The surface this nanobody covers is a stretch of β-strands and neighbouring loops, where leucine, isoleucine and tyrosine side chains lie among several glutamates. It belongs to a translation elongation factor-like protein from a Chloroflexota bacterium, and the sequence used may be one domain of that protein.

Target sequence: MEEELQYVGVVTRFFTRISVAVVMLEDELYLDDWVLIYGPQTNVEQQVTSIQVNHQAIDKGEPGEEIAIKVDELVREGDEVYLILAEA

Starting nanobody: DVQLQASGGGSVQAGGSLRLSCVASQNISSFPLLGWYRQVPGSQRERVALIIRSRIFYAGSVEGRFTISRDNAKNSIYLQMNNLKPEDSAVYYCRAEQSPDYWGQGTQVTVSS

Modelled complex:
Amino acid sequence: MEEELQYVGVVTRFFTRISVAVVMLEDELYLDDWVLIYGPQTNVEQQVTSIQVNHQAIDKGEPGEEIAIKVDELVREGDEVYLILAEA
Amino acid sequence: DVQLQASGGGSVQAGGSLRLSCVASQNISSFPLLGWYRQVPGSQRERVALIIRSRIFYAGSVEGRFTISRDNAKNSIYLQMNNLKPEDSAVYYCRAEQSPDYWGQGTQVTVSS
Repeated sequence: MEEELQYVGVVTRFFTRISVAVVMLEDELYLDDWVLIYGPQTNVEQQVTSIQVNHQAIDKGEPGEEIAIKVDELVREGDEVYLILAEA
Repeated sequence: DVQLQASGGGSVQAGGSLRLSCVASQNISSFPLLGWYRQVPGSQRERVALIIRSRIFYAGSVEGRFTISRDNAKNSIYLQMNNLKPEDSAVYYCRAEQSPDYWGQGTQVTVSS
């Protein structure tokens, strides 16, 4: 009984001072989704509590958009972002 | 230093099945990422099926048709590929990652219509 992952994008930039990651999306991401941010030095599991585009809070990121999300821990450019899907 | 040996590729008709195997020269059961990628000439390697810690990723194009598994006693990772389509044709590479990455040499899968 393993949870499934869906690839949604890649971290393109991290702003340390405000703990914000910019993610280039290849698939949809919604507020309150759970994500795994994974890379060679990164293993962060968190709920998406903030999504911004152009300094405006939004509920959903779309494929092809660069979005800003608040992250709980340090992430790095090139880290992959996966949606954690609950098994029904 | 880990050596990965991929096998099980071949030619099949559309709708057929193949099972890929990847045997490691040492224990890889604790590695954070194990799985399969594929590549067609001229394209980047793409994710097919991955085990990342305790979670499984499948590419949308293979979900429901492919199953990743492993046998820790044999230091092996498998990819069962069912209902194969011509667009699944590629060289399939296994990966085991624990900094550094280890990659198999690849095994060719060719699906004819």

Every structure and every shift in binding described here comes from computation, not from experiment. Residues are numbered sequentially along each chain, without an antibody numbering scheme, and belong to the binder unless marked as the target's. Each round alters the working design, the best one so far, and is compared with it.

What does R55F do in the first round? In the CDR2 loop, R55 lies against target E3, L5 and I84 and forms salt bridges with target E3 and E45.

Result: Predicted affinity falls sharply, and the starting design stays. The variant cannot be placed reliably on the target. Phenylalanine offers the glutamates neither a charge nor a hydrogen bond, which may be costly when no neighbour takes over that job.

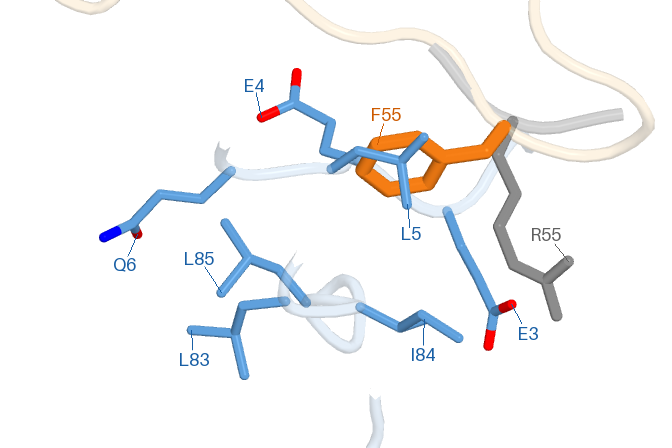
R55F laid onto the earlier pose near target E3, L5 and I84, with the old side chain gray, the new one orange and target residues blue. Dashes in these pictures mark polar contacts in a single prediction; the discussion ignores those that don't recur across predictions.

How does S54R+Q98H fare? S54 only grazes target E2 and E3, and Q98, in CDR3, has no lasting contact.

Result: Computed binding goes down, so both changes are dropped. No dependable model of the complex emerges to show which is responsible, or why.

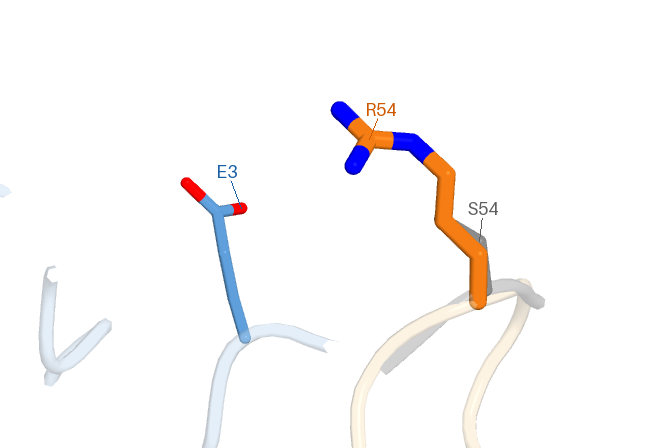
S54R beside target E3.

What about L33I+R53L? L33, in CDR1, rests on target Y38, while R53 just reaches target N43.

Result: There is a large fall in predicted affinity, and the pair is set aside. The binding position becomes uncertain. A β-branched isoleucine may fit the tyrosine less well, or leucine may be a poor neighbour for the polar asparagine.

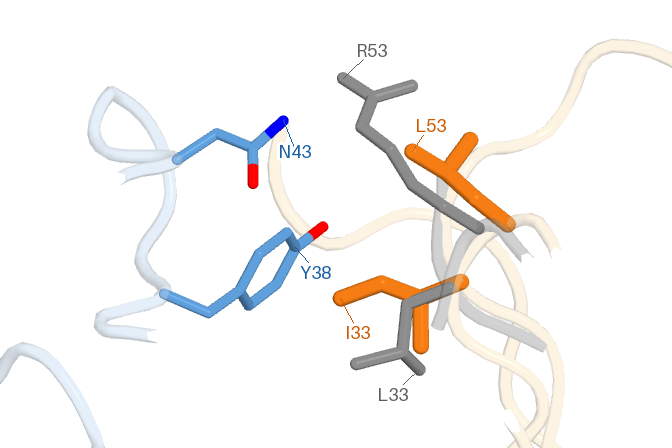
L33I+R53L laid onto the earlier pose, with target Y38 and N43.

What follows from S54E+I56V? S54 sits at the edge of target E2 and E3. I56 leans on target E2, and its backbone hydrogen-bonds to the backbone of target E3 and L5.

Result: Computed binding goes far down, leaving the starting design in place. There is no trustworthy pose, but a new glutamate so near the target's own would plausibly be repelled. The valine may contribute too.

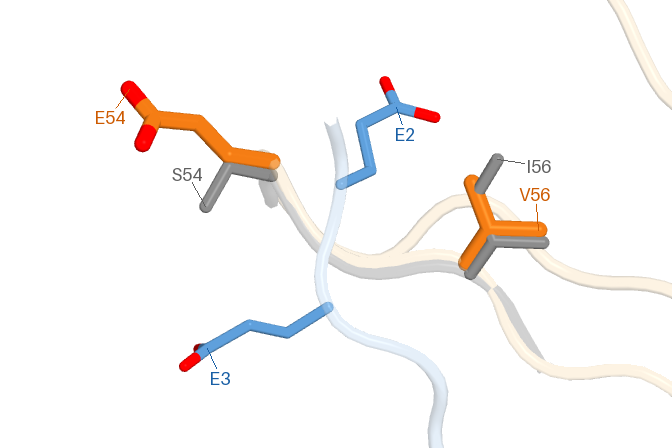
S54E+I56V laid onto the earlier pose, with target E2 and E3.

What happens with R55Y? It replaces the arginine that contacts target L5 and I84 and pairs its charge with target E3 and E45.

Result: Predicted affinity rises, and R55Y enters the working design. The ring lies against target E3, L5, E45 and I84, and the tyrosine hydrogen-bonds to target E45. Nearby, R53 gains a hydrogen bond to target N43 and a salt bridge with target E45. Since phenylalanine fared so differently in the same background, the hydroxyl probably lets a ring sit here while still giving the glutamate a polar partner.

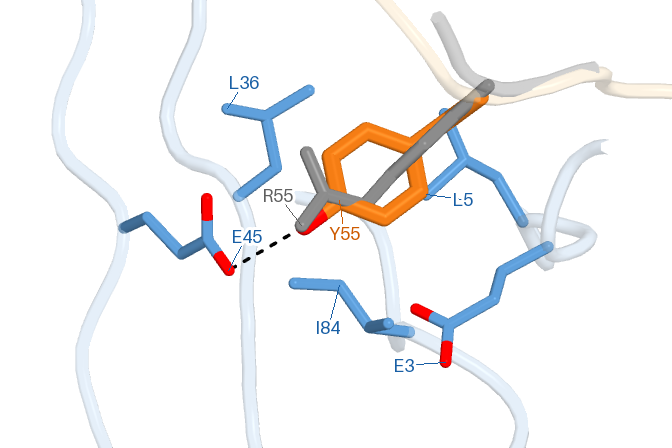
R55Y among target E3, L5, L36, E45 and I84.

What does S54R do by itself, with Y55 next door? The serine makes only glancing contact with target E2 and E3.

Result: Computed binding is about level, and the working design keeps S54. The arginine forms salt bridges with target E3 and E45, yet they bring no clear gain, perhaps because R53 and Y55 already engage target E45.

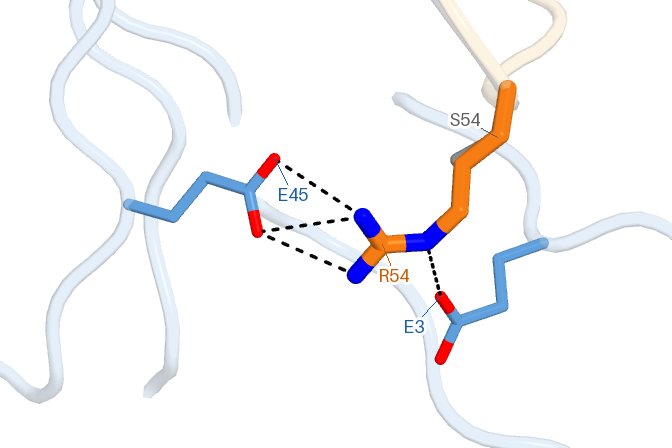
S54R with target E3 and E45.

Where does P32D+Y55F lead? P32 rests on target Y38. Y55 covers target E3, L5 and I84, and both touches and hydrogen-bonds to target E45.

Result: Predicted affinity falls, and neither change is kept. D32 still meets target Y38. F55 keeps the ring's contacts and adds target L36, but the hydrogen bond is gone, and I52 loses touch with target L5. Those losses, or the new negative charge facing an acidic target, could explain the fall.

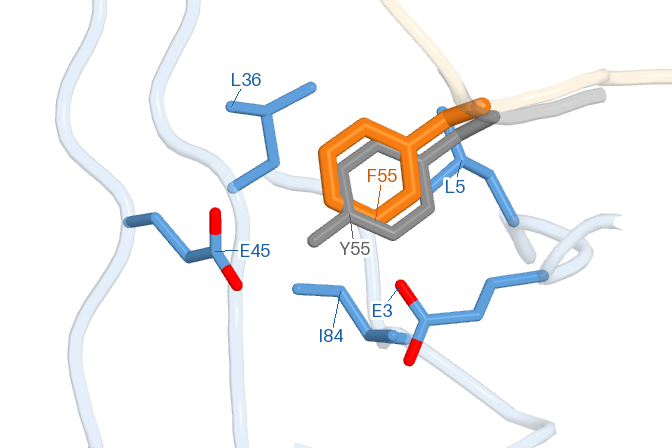
Y55F among target E3, L5, L36, E45 and I84.

And P32K+I56T? The proline sits against target Y38, while I56 touches target E2 and pairs its backbone with target E3 and L5.

Result: Computed binding goes down, so the working design stands. T56 preserves the isoleucine's contacts, but K32 hardly reaches target Y38, and S99 loses a hydrogen bond to the backbone of target P40. That makes the lysine the likelier cause, though it is not tested alone.

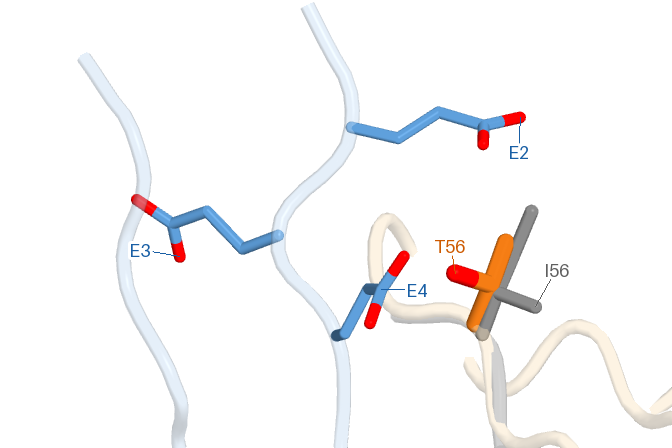
I56T alongside target E2, E3 and E4.

What comes of R53N+I56T+F57S+E97D? R53 touches and hydrogen-bonds to target N43 and has a salt bridge with target E45. I56 meets target E2 and the backbone of target E3 and L5. F57 lies across target L5, Q6, Y7 and Y82, and E97 hydrogen-bonds to target Y38.

Result: Predicted affinity rises, and all four changes are carried forward. N53 and D97 keep their hydrogen bonds with shorter side chains, and T56 keeps the backbone pairing. S57 touches target L5 and hydrogen-bonds to its backbone. With a salt bridge and much aromatic packing lost, the contacts do not readily explain the gain, and no single change can take the credit.

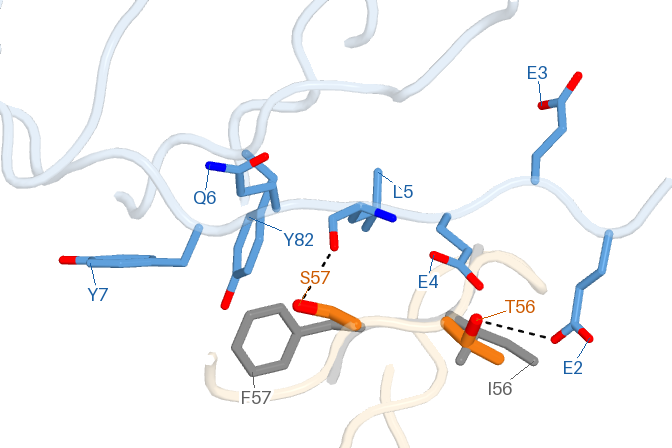
I56T+F57S along target E2 through Y7, with target Y82.

What is the effect of S99G? This CDR3 serine hydrogen-bonds to the backbone of target P40.

Result: Computed binding hardly moves, and S99 stays. Glycine only brushes the proline, which suggests that the hydrogen bond is worth little overall.

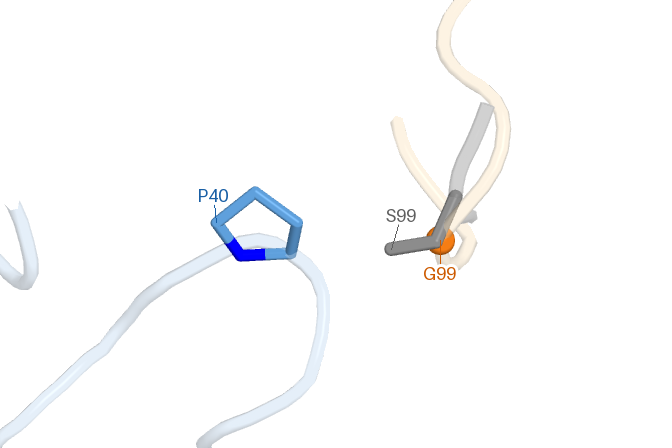
S99G next to target P40.

How does the interface take I52V+T56S? I52 sits among target L5, L36, Y38 and Y82, and T56 pairs through its backbone with target E3 and L5.

Result: Predicted affinity falls steeply, and the pair is discarded. S56 retains the backbone bonds, while the shorter V52 no longer reaches target Y82. An underfilled hydrophobic patch is a likely cause, although serine also favors a strand shape less than threonine does.

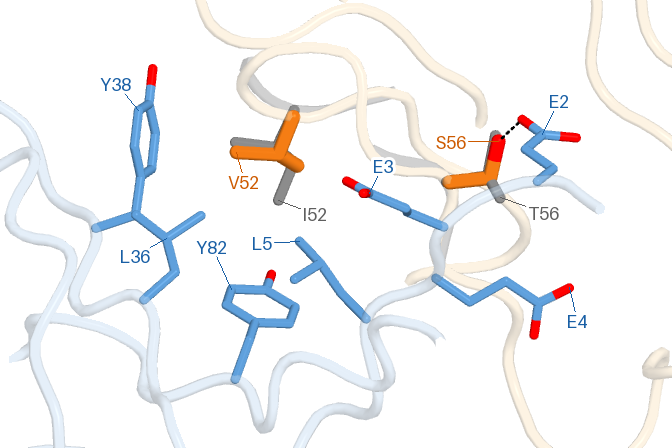
I52V+T56S with target E3, L5, L36, Y38 and Y82.

What does T56P+S57E bring? T56 makes backbone hydrogen bonds with target E3 and L5, and S57 touches target L5 and bonds to its backbone.

Result: Computed binding goes down, and the working design is unchanged. P56 touches target E4 and keeps the bond to target L5 but loses the one to target E3, as expected of a residue with no backbone NH. E57 lies against target L5 and Y82 without the serine's hydrogen bond, and framework R47 loses its salt bridge with target E80. Either change could be at fault.

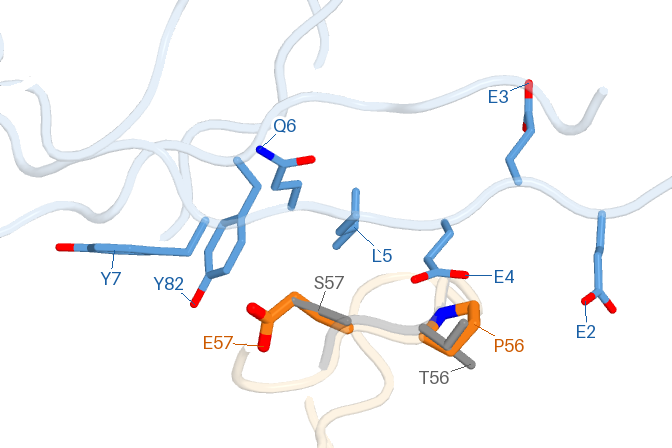
T56P+S57E with target E3, E4, L5 and Y82.

What about I52D alone? The isoleucine contacts the side chains of target L5, L36, Y38 and Y82.

Result: A large fall in predicted affinity follows, so I52 remains. The complex has no reliable arrangement. Burying a carboxylate among leucines and aromatic rings would probably strip away its water with little in return.

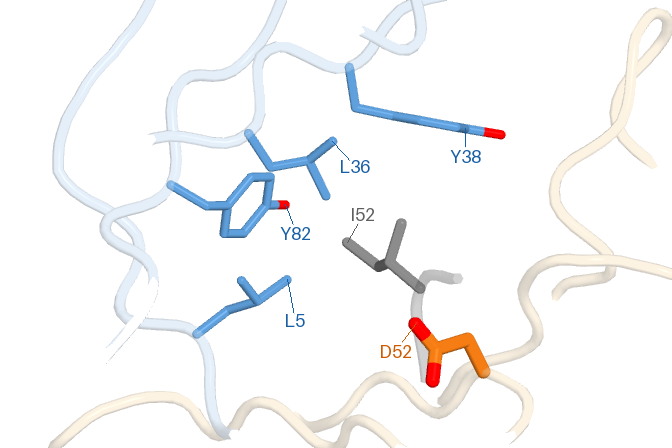
I52D laid onto the earlier pose, among target L5, L36, Y38 and Y82.

How does Y55H compare? The tyrosine spans target E3, L5, E45 and I84, with a hydrogen bond to target E45.

Result: Computed binding goes down, and Y55 is retained. Histidine hydrogen-bonds to target E3 and E45 and still touches target E3 and L5, but no longer presses against target E45 or I84. Polar bonds apparently do not make up for the smaller ring's reduced coverage.

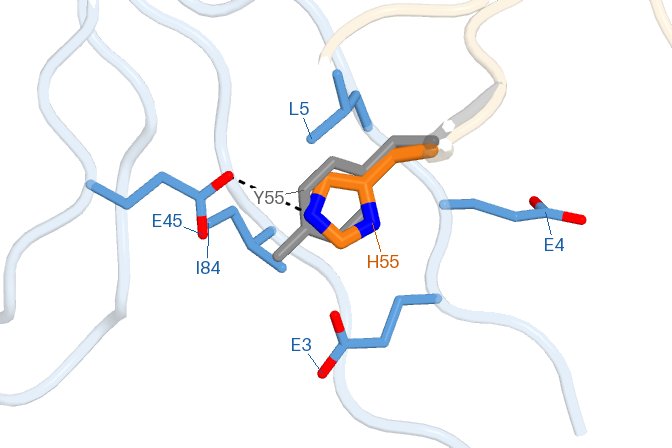
Y55H near target E3, L5, E45 and I84.

What happens with S54R+Y55F? S54 now has no stable target contact, while Y55 lies on target E3, L5, E45 and I84 and hydrogen-bonds to target E45.

Result: Predicted affinity rises, and both changes join the working design. R54 rests against target E3 and forms salt bridges with target E3 and E45. F55 keeps the ring's packing without the hydrogen bond. Neither residue helped in earlier rounds, so they may be dividing the work, with arginine serving the glutamates and phenylalanine the nonpolar surface. The intervening changes, including R53N, may also matter.

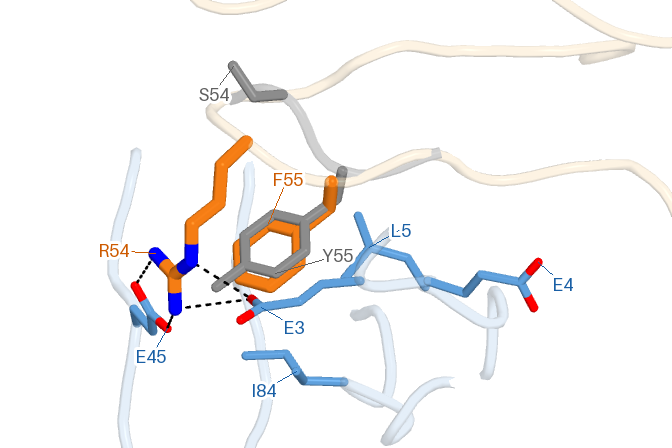
S54R+Y55F with target E3, L5, E45 and I84.

Where does P32S+R54N take the design? P32 lies on target Y38, and R54 pairs with target E3 and E45.

Result: Computed binding goes down a long way, and neither change survives. S32 touches target Y38 and adds a hydrogen bond to it, but N54 has no persistent contact. Losing the salt bridges is the likely cost, echoing the first round, where F55 also lacked R54. Removing the proline may add to it.

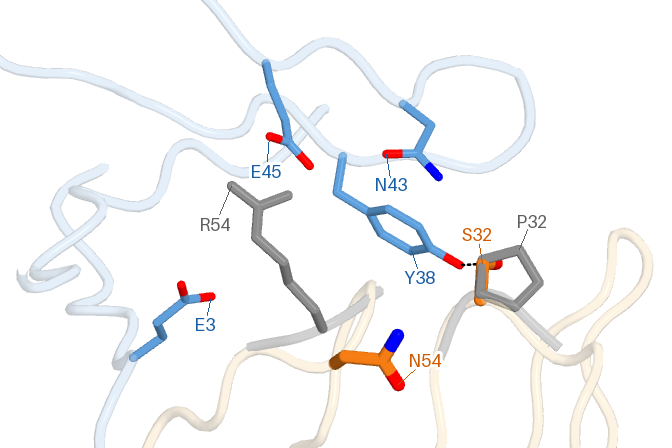
P32S+R54N with target E3, Y38, N43 and E45.

What does S57Y+S99G do? S57 touches target L5 and S99 touches target P40, each hydrogen-bonding to its partner's backbone.

Result: Computed binding goes up, and the pair is adopted. Y57 spreads over target L5, Y7 and Y82, much as the original phenylalanine did. G99 only skims target P40, and D97 now also settles against target Y38. Since S99G alone made little difference earlier, the tyrosine's packing probably supplies the gain.

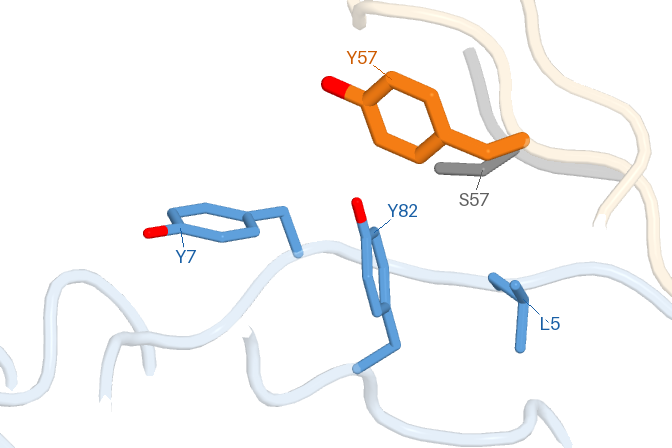
S57Y with target L5, Y7 and Y82.

And F55Y+G99E? F55 contacts target E3, L5, E45 and I84, while G99 scarcely meets target P40.

Result: Predicted affinity falls, so the working design stays as it is. Y55 regains the hydrogen bond to target E45, and E99 rests on target P40. However, R54 loses its packing against target E3, as does D97 against target Y38. The hydroxyl may be redundant beside R54, or the added glutamate may suit this acidic target poorly.

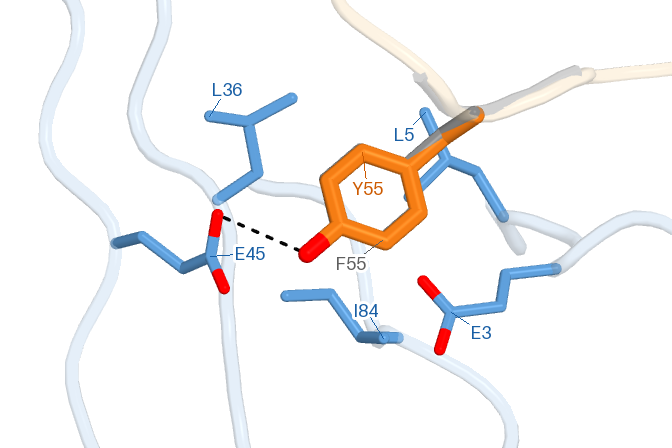
F55Y among target E3, L5, L36, E45 and I84.

The best design overall carries R53N+S54R+R55F+I56T+F57Y+E97D+S99G relative to the start. Its predicted affinity is far higher, and its interface is modelled with confidence.

Final sequence: DVQLQASGGGSVQAGGSLRLSCVASQNISSFPLLGWYRQVPGSQRERVALIINRFTYYAGSVEGRFTISRDNAKNSIYLQMNNLKPEDSAVYYCRADQGPDYWGQGTQVTVSS

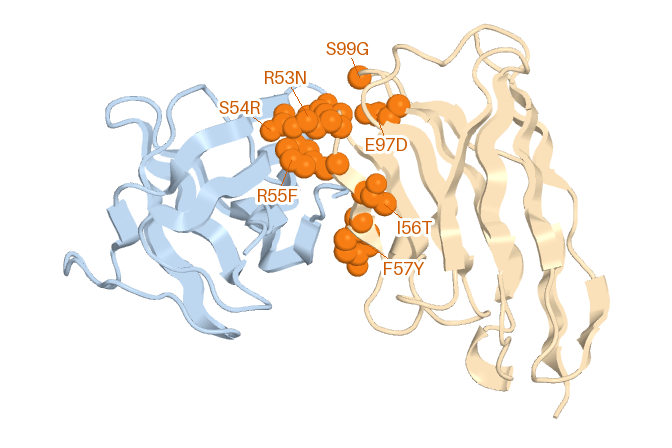
The whole final complex, with the target pale blue, the binder pale orange and side chains that differ from the start as orange spheres.

What does this target want from a binder? The predictions favor an interface carried by CDR2. Isoleucine at 52 fills the patch formed by target L5, L36, Y38 and Y82. Position 55 suits a large aromatic ring over target L5 and I84, provided the adjacent glutamates have a polar partner: tyrosine's own hydroxyl or, in the best design, R54 beside F55. Position 56 suits a strand-forming residue such as threonine, whose backbone pairs with target E3 and L5, and tyrosine at 57 covers target L5, Y7 and Y82. Around this core, P32, L33 and D97 meet target Y38, N53 hydrogen-bonds to target N43, and R47 pairs with target E80.

The predictions argue against aspartate at 52, histidine at 55, and F55 without R54. With less certainty, because these changes came in pairs, they also disfavor valine at 52, glutamate at 54, proline at 56 and replacing P32.